Scientist: How does a small helical binder cover a surface that mixes greasy side chains with charged ones? The target is a gamma carbonic anhydrase family protein from unclassified Elusimicrobiota, and the site spans hydrophobic strands and a helix carrying acidic, basic and aromatic residues.

The target sequence is: MIREFGGHKPTIHPSAFVHETAEIIGKVTLEKNASVWPYCVLRGDIAEILIGEGTNIQDNTVIHTNEGKPSILGKGISVGHSVVLHGCTVKDHCIIGMGAILLDGTVVEEECIIGAGAVLSPNTKVAKGSMALGVPARVVRPLRLDEIEHILWNAQEYLRLSDAHRKTSRKIF

The starting minibinder is: MSARERRHAKARRFFELYAAYAREQLEEMRRKARRGSRVSSADVGYLIFLLDEASFSYSQMNAP

The two are predicted to dock like this:
């Protein structure tokens, strides 16, 4: 459900895919070819939320913010199932593993992979091209070339899959 | 080769890559356990990530 709050309406590009069970509230911008999957909650009732071109937000992911701490995602990002993004910045071409938690003021630079279940403590910075894992998350190595290619491929496949859902998925009851 | 066949081939390549990474990671975790060394949250998170990516890639090998 797409809702206004406090006089602010979400801005959703016509090409974006938003599943009917997702909740999108207030100061939320979805750019071209972005996708928001079942049971996601994007609540832009404090600072804004921006989802860049071709970024996918997978099932049960929650995005929120704090005063002066918007959640800003660049392009071509895959955000895995049940992720919590809370007042953080993720730059272009990253994968955020399922179940990860990114807390206020964290910055993930371009071409990074955040491992499943990783917890980025407030204000953590992950340098471009890094693999970060664990609780608390730490950079463990640079990405390999094939991992960078995989990030790009993964986002493209989710774009294709979102188009398939738009075309062939129907409510039965 | 058609566009669909090229997509399926790429999905197969990533499946094989991430399946191999997952096997390698699991073997390292098994070696740690046999030595009495601690398997960390980073070890488990990496394995889960590898298995998830392999599973997704596998699902795309024959997708329409």
């Amino acid at each position: 459900m797409i809702r206004e709050f406090g006089g602010h309406k979400p801005t959703i590009h016509p090409s974006a895919f938003v599943h009917e069970t997702a909740e999108i509230i207030g100061k939320v911008t979805l750019e071209k070819n972005a996708s928001v999957w079942p049971y996601c909650v994007l609540r832009g009732d404090i600072a804004e939320i921006l989802i860049g071109e071709g970024t996918n937000i997978q099932d049960n992911t929650v995005i929120h913010t704090n005063e002066g701490k918007p959640s800003i995602l660049g392009k071509g990002i895959s955000v895995g199932h049940s992720v919590v993004l809370h007042g953080c910045t993720v730059k272009d071409h990253c994968i955020i593993g399922m179940g990860a938690i990114l807390l206020d003021g964290t910055v993930v630079e371009e071409e990074c992979i955040i491992g499943a279940g990783a917890v980025l403590s407030p204000n953590t910075k992950v340098a471009k091209g890094s693999m970060a894992l664990g609780v608390p998350a730490r950079v463990v190595r640079p990405l390999r070339l094939d991992e960078i290619e995989h990030i790009l491929w993964n986002a493209q496949e989710y774009l294709r899959l979102s188009d398939a859902h738009r075309k062939t998925s129907r409510k039965i009851f | 080769m058609s566009a669909r066949e090229r997509r399926h081939a790429k999905a197969r390549r990533f499946f094989e890559l991430y399946a191999a990474y997952a096997r390698e990671q699991l073997e390292e975790m098994r070696r740690k356990a046999r030595r009495g060394s601690r398997v960390s949250s980073a070890d488990v998170g990496y394995l889960i990530f590898l298995l998830d990516e392999a599973s997704f890639s596998y699902s795309q090998m024959n997708a329409p």

Colleague: Every structure and binding outcome we discuss is computed, not measured. The binder's first helix lies along the target helix, while its second also reaches the strands and loops. The binder has 64 residues, so any higher number belongs to the target.

Scientist: With the starting design as the current lead, what does R7→F + L17→I + Y46→W do?

Colleague: It comes out behind in the prediction. In the first helix, F7 moves from target R160 to E157, and I17 only grazes D146. In the second, W46 still rests on M131 and L133 but lacks tyrosine's hydrogen bond to R141. F49 gains contact with I95, but that apparently cannot compensate.

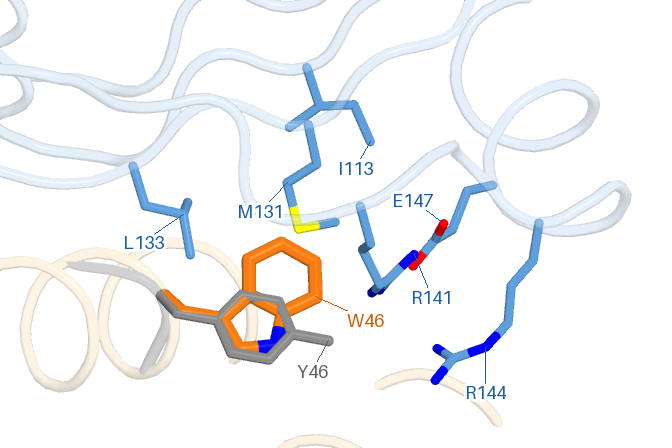
Y46→W is shown near target M131, L133 and R141, with the old side chain gray, the new one orange and target residues blue. Throughout, dashed lines are the polar contacts of just the one model drawn; the discussion ignores those that don't recur across predictions.

Scientist: What about R7→Q alone?

Colleague: Predicted binding is essentially unchanged. R7 lies against target R160 despite their shared positive charge, whereas Q7 hydrogen-bonds to W153. The new bond and relief from repulsion may roughly offset the lost packing. R7 stays.

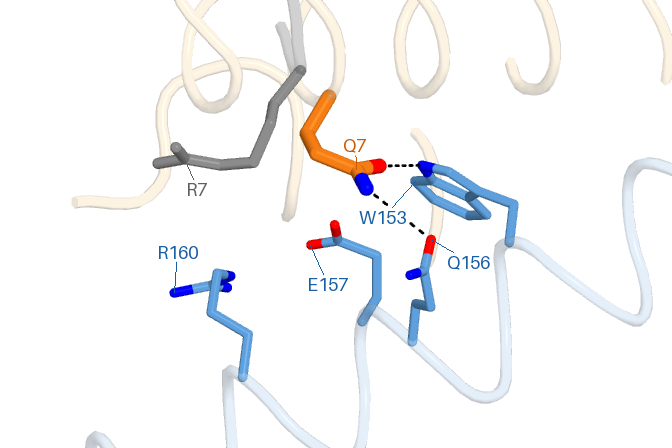
R7→Q is shown with target W153, Q156, E157 and R160.

Scientist: And R7→K + R13→L + G45→A?

Colleague: That is a large predicted loss, with no reliable binding arrangement. Leucine cannot keep R13's salt bridge to target E149, and a methyl group at position 45 might crowd the nearby target loop at G115 and A116. The trial cannot separate these possibilities.

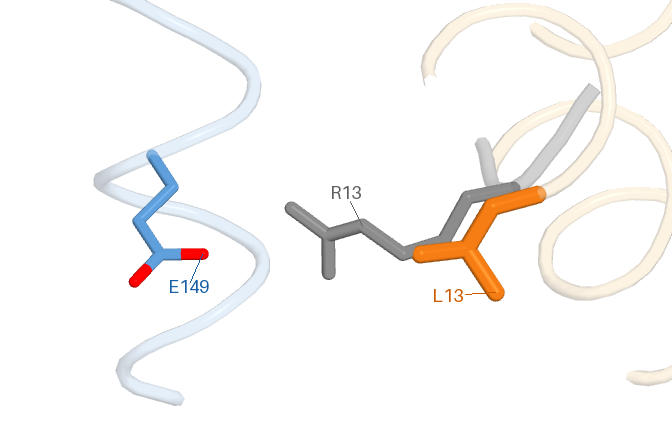
R13→L is shown near target E149, with the variant laid onto the earlier design's pose.

Scientist: How does Y46→Q fare?

Colleague: It is predicted to bind far more weakly, and its placement becomes uncertain. Y46 covers target M131 and L133 while hydrogen-bonding to R141. Glutamine can form hydrogen bonds, but probably cannot replace a broad ring on those hydrophobic strand residues.

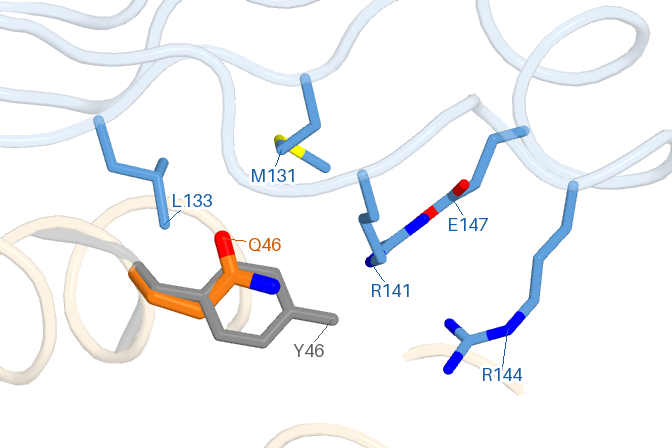
Y46→Q is shown with target M131, L133 and R141.

Scientist: What happens with R7→E + F14→R + I48→L?

Colleague: The predicted effect is strongly negative. E7 forms a salt bridge with target R160, though it sits near the acidic E157. R14 keeps phenylalanine's neighbors, pairs with E149 and hydrogen-bonds to the D146 backbone. However, R13 loses its E149 bridge, P64 loses its backbone bond to R160, and L48 hardly reaches M98 and A116, where isoleucine packs. New salt bridges do not guarantee a better interface.

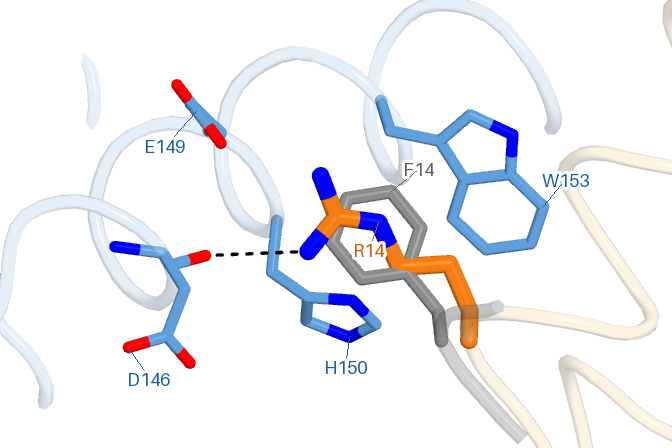
F14→R is shown with target D146, E149, H150 and W153.

Scientist: What about A11→K + L17→Y + F56→I?

Colleague: It falls far behind in the prediction, without a dependable pose. In the current lead, A11 sits against target W153, L17 against D146, and F56 across W153, N154, E157 and Y158. Enlarging the first two could cause crowding, while isoleucine could leave F56's patch partly bare.

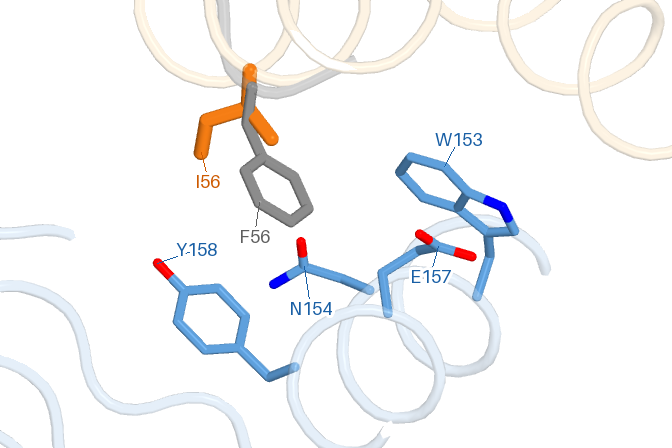
F56→I is shown with target W153, N154, E157 and Y158.

Scientist: And Y46→D?

Colleague: It is predicted to impair binding severely, and no trustworthy complex emerges. Aspartate might seem a partner for target R141, but it is short and would put charge beside M131 and L133. Together with the glutamine trial, this suggests that position 46 needs hydrophobic bulk.

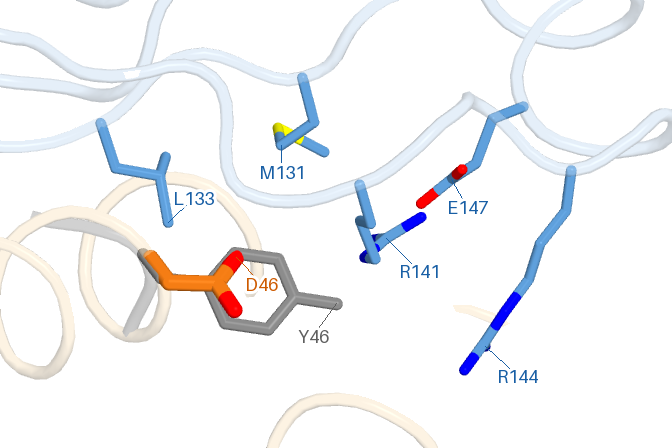
Y46→D is shown with target M131, L133 and R141.

Scientist: How does A11→S + Y21→M + E53→P turn out?

Colleague: The predicted loss is large, and the binder cannot be placed with confidence. The original residues touch target W153, R144 and H150, respectively, and Y21 and E53 hydrogen-bond to D146 and H150. Proline may also distort the second helix because it lacks a backbone amide hydrogen, although its effect is not isolated here.

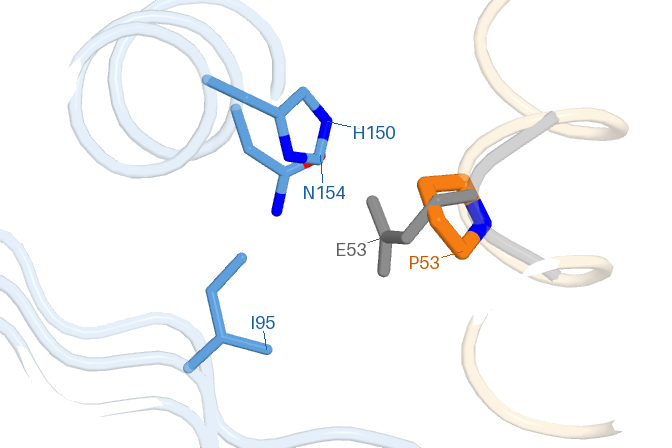
E53→P is shown with target I95, H150 and N154.

Scientist: What does A42→T do, early in the second helix?

Colleague: Predicted binding is much weaker. Threonine touches target L133 as alanine does, but I48 loses contact with M98. Perhaps the branched side chain nudges the helix away from its close fit.

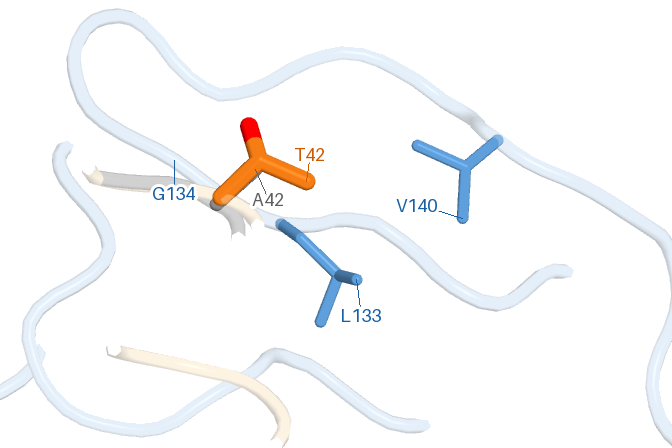
A42→T is shown with target L133, G134 and V140.

Scientist: And Y21→R, in the first helix?

Colleague: This is a predicted gain, and it becomes the current lead. Tyrosine's hydrogen bond to target D146 gives way to salt bridges with D146 and E147. R21 still lies against R144, and F49 picks up I95. Attraction to the neighboring acids seems to outweigh repulsion from R144.

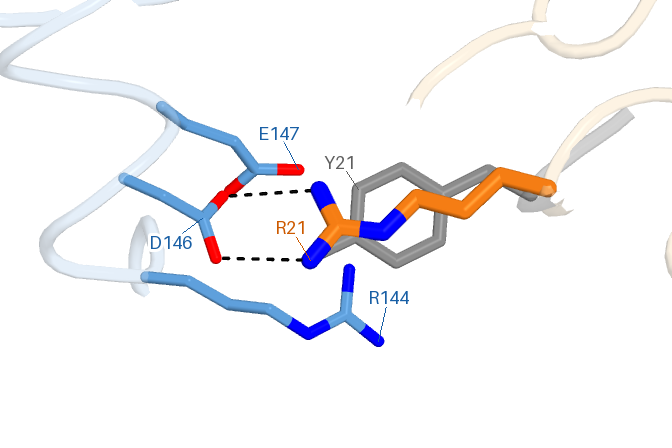
Y21→R is shown with target R144, D146 and E147.

Scientist: With R21 carried forward, what about R7→P + F14→L + I48→V?

Colleague: It comes out far behind in the prediction. P7 makes no lasting target contact, and L14 keeps W153 but gives up E149 and H150. V48 still meets M98 and A116, while R21 loses its E147 bridge. The pattern suggests a less well seated first helix.

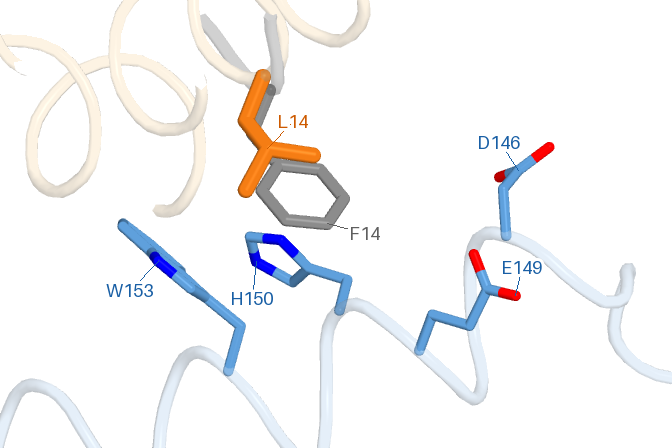
F14→L is shown with target D146, E149, H150 and W153.

Scientist: What comes of L17→K + A42→W + P64→W?

Colleague: The result is a large predicted loss. K17 adds a salt bridge to target D146, W42 extends from L133 to G134 and R138 and hydrogen-bonds to the target backbone, and W64's backbone bonds to R160. Yet R21 leaves R144, I48 leaves M98, and a backbone hydrogen bond between G45 and A116 disappears. As with threonine, bulk at position 42 may displace the second helix.

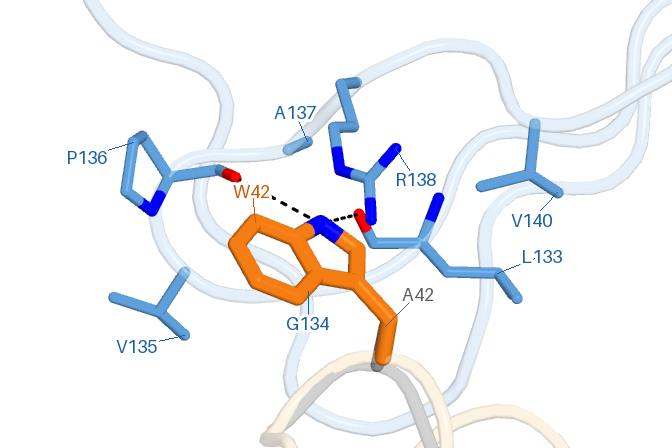
A42→W is shown with target L133, G134, P136 and R138.

Scientist: And K10→S + R13→L + S41→T?

Colleague: That combination is predicted to impair binding greatly, leaving the pose unresolved. In the current lead, K10 lies on target W153 and pairs with E149, S41 hydrogen-bonds to the V135 backbone, and R13 has no consistent partner. Shortening K10 or branching S41 could be responsible, but neither is tested alone.

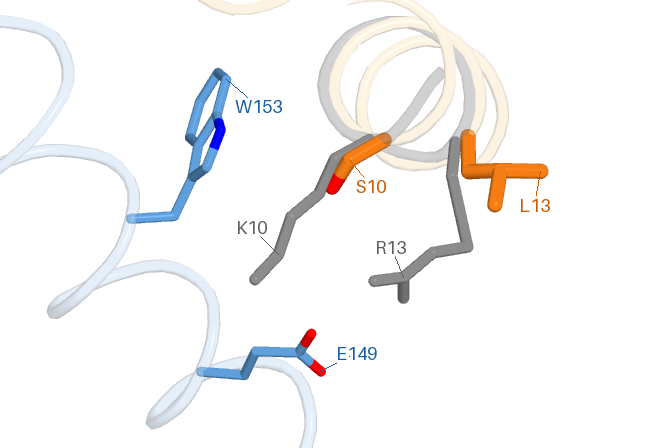
K10→S + R13→L is shown near target E149 and W153, with the variant laid onto the earlier design's pose.

Scientist: What about E53→Q + Q60→M + A63→S, toward the binder's C terminus?

Colleague: It is predicted to bind more tightly, so all three mutations enter the current lead. Q53 keeps the packing and hydrogen bond with target H150, though not glutamate's bond to N154. M60 covers E157 as well as W153, and S63 hydrogen-bonds to R160 where alanine has no regular contact. Less negative charge near an acidic helix, broader packing and an anchored tail could each contribute.

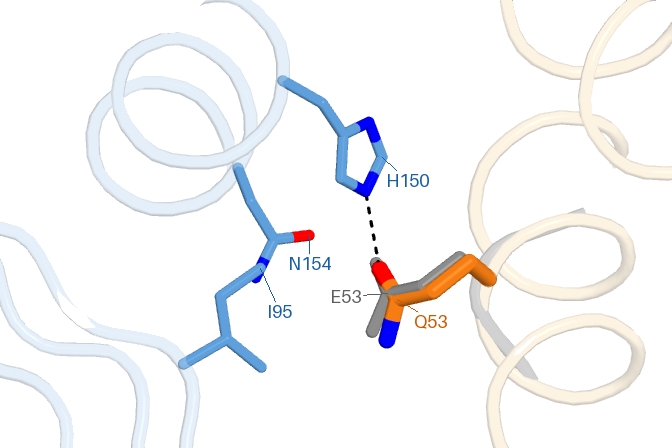
E53→Q is shown with target I95, H150 and N154.

Scientist: On that background, what does L17→I do?

Colleague: The predicted effect is about neutral, and L17 stays. Isoleucine loses the contact with target D146, while R7 gains E157 and R13 pairs with E149. Leucine's contact appears either minor or easily compensated.

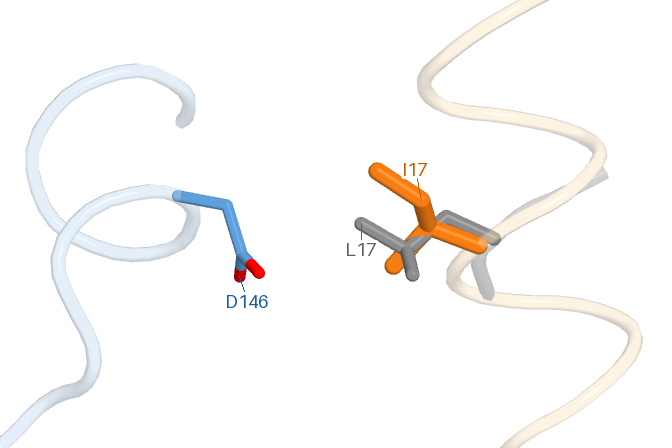
L17→I is shown with target D146.

Scientist: How about R7→Y?

Colleague: The predicted effect is negative. Tyrosine keeps contact with target R160 without the charge repulsion and hydrogen-bonds to E157, but P64 loses its backbone bond to R160. The ring may disturb the tail's hold, though the contacts do not fully explain the result.

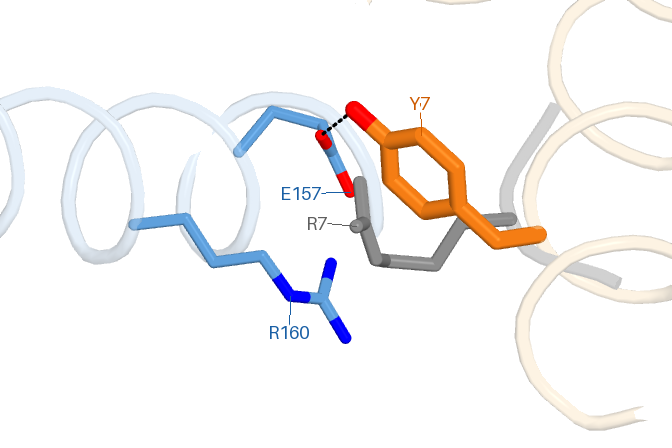
R7→Y is shown with target E157 and R160.

Scientist: And L17→I + Y18→F + N62→F?

Colleague: It comes out roughly level in the prediction, so the current lead stands. I17 only brushes target D146, F18 rests on H150 as tyrosine does, and position 62 remains without a stable partner. S57 gains contact with W153. The Y18 hydroxyl looks dispensable, at least in this combination.

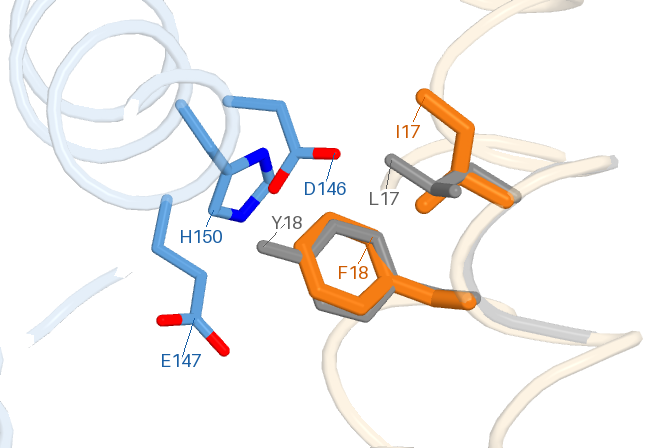
L17→I + Y18→F is shown with target D146, E147 and H150.

Scientist: What happens with K10→Y + F14→L + R21→N?

Colleague: Binding is predicted to be far weaker. Y10 retains target W153, but L14 again loses E149 and H150, and the short, neutral N21 cannot form arginine's salt bridges. The A11 contact with W153, L17 contact with D146 and G45 bond to A116 also vanish, suggesting that the whole interface loosens.

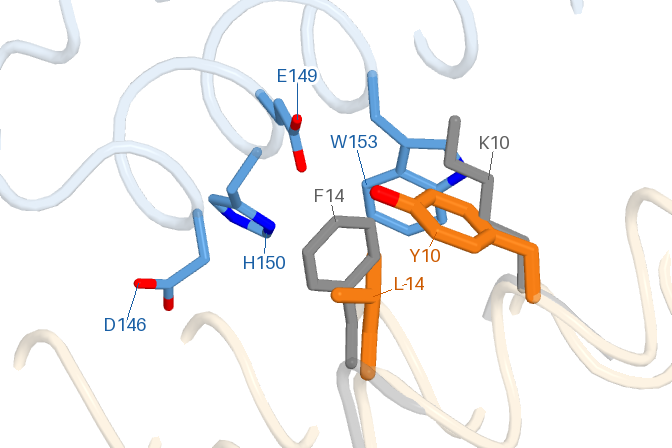
K10→Y + F14→L is shown with target D146, E149, H150 and W153.

Scientist: What does A11→K do alone?

Colleague: It brings a large predicted loss. Lysine still touches target W153, and R13 gains a bridge to E149, but M60 comes off W153 and E157, and S63 loses its bond to R160. A long side chain in alanine's place probably pushes the end of the second helix aside.

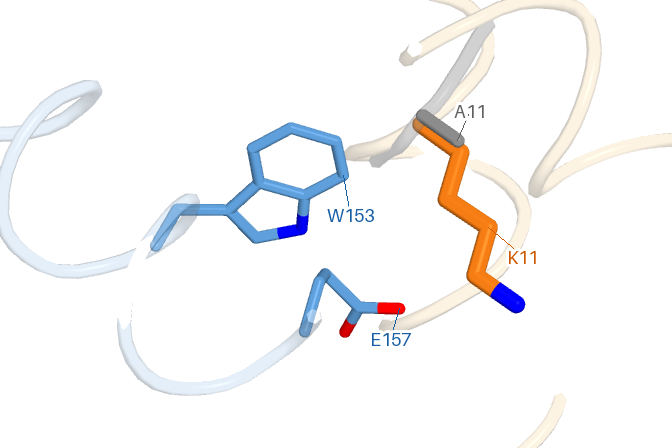
A11→K is shown with target W153 and E157.

Scientist: Which design is best overall?

Colleague: The one carrying Y21→R + E53→Q + Q60→M + A63→S. It comes out far ahead of the start in the prediction, with a confidently modelled interface.

Its sequence is: MSARERRHAKARRFFELYAARAREQLEEMRRKARRGSRVSSADVGYLIFLLDQASFSYSMMNSP

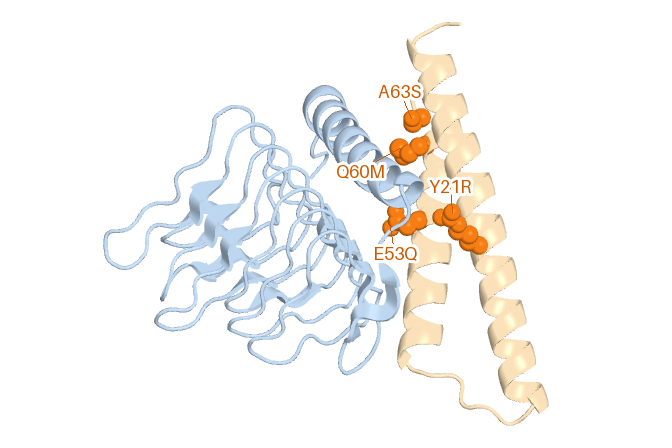
The final complex shows the target in pale blue and the binder in pale orange, with side chains that differ from the start as orange spheres.

Scientist: So what does this target want from a binder?

Colleague: The predictions favor aromatic packing with well placed polar partners around it. Binder Y46 covers target M131 and L133 and bonds to R141, with I48 and F49 supplying hydrophobic contacts nearby. F14 and F56 both meet W153, although the evidence for their importance comes from combined mutations. Arginine at position 21 suits the acidic pair D146 and E147. Q53, M60 and S63 are favored as a group, offering a neutral amide to H150, a flexible hydrophobic chain to W153 and a hydroxyl to R160.

The predictions also favor keeping alanine at positions 11 and 42, and possibly glycine at 45, while 17 and 18 tolerate conservative changes. They argue against smaller polar residues at 46, tyrosine at 7 and, less certainly, proline within the helices. Above all, they disfavor adding a local contact at the cost of the fit elsewhere.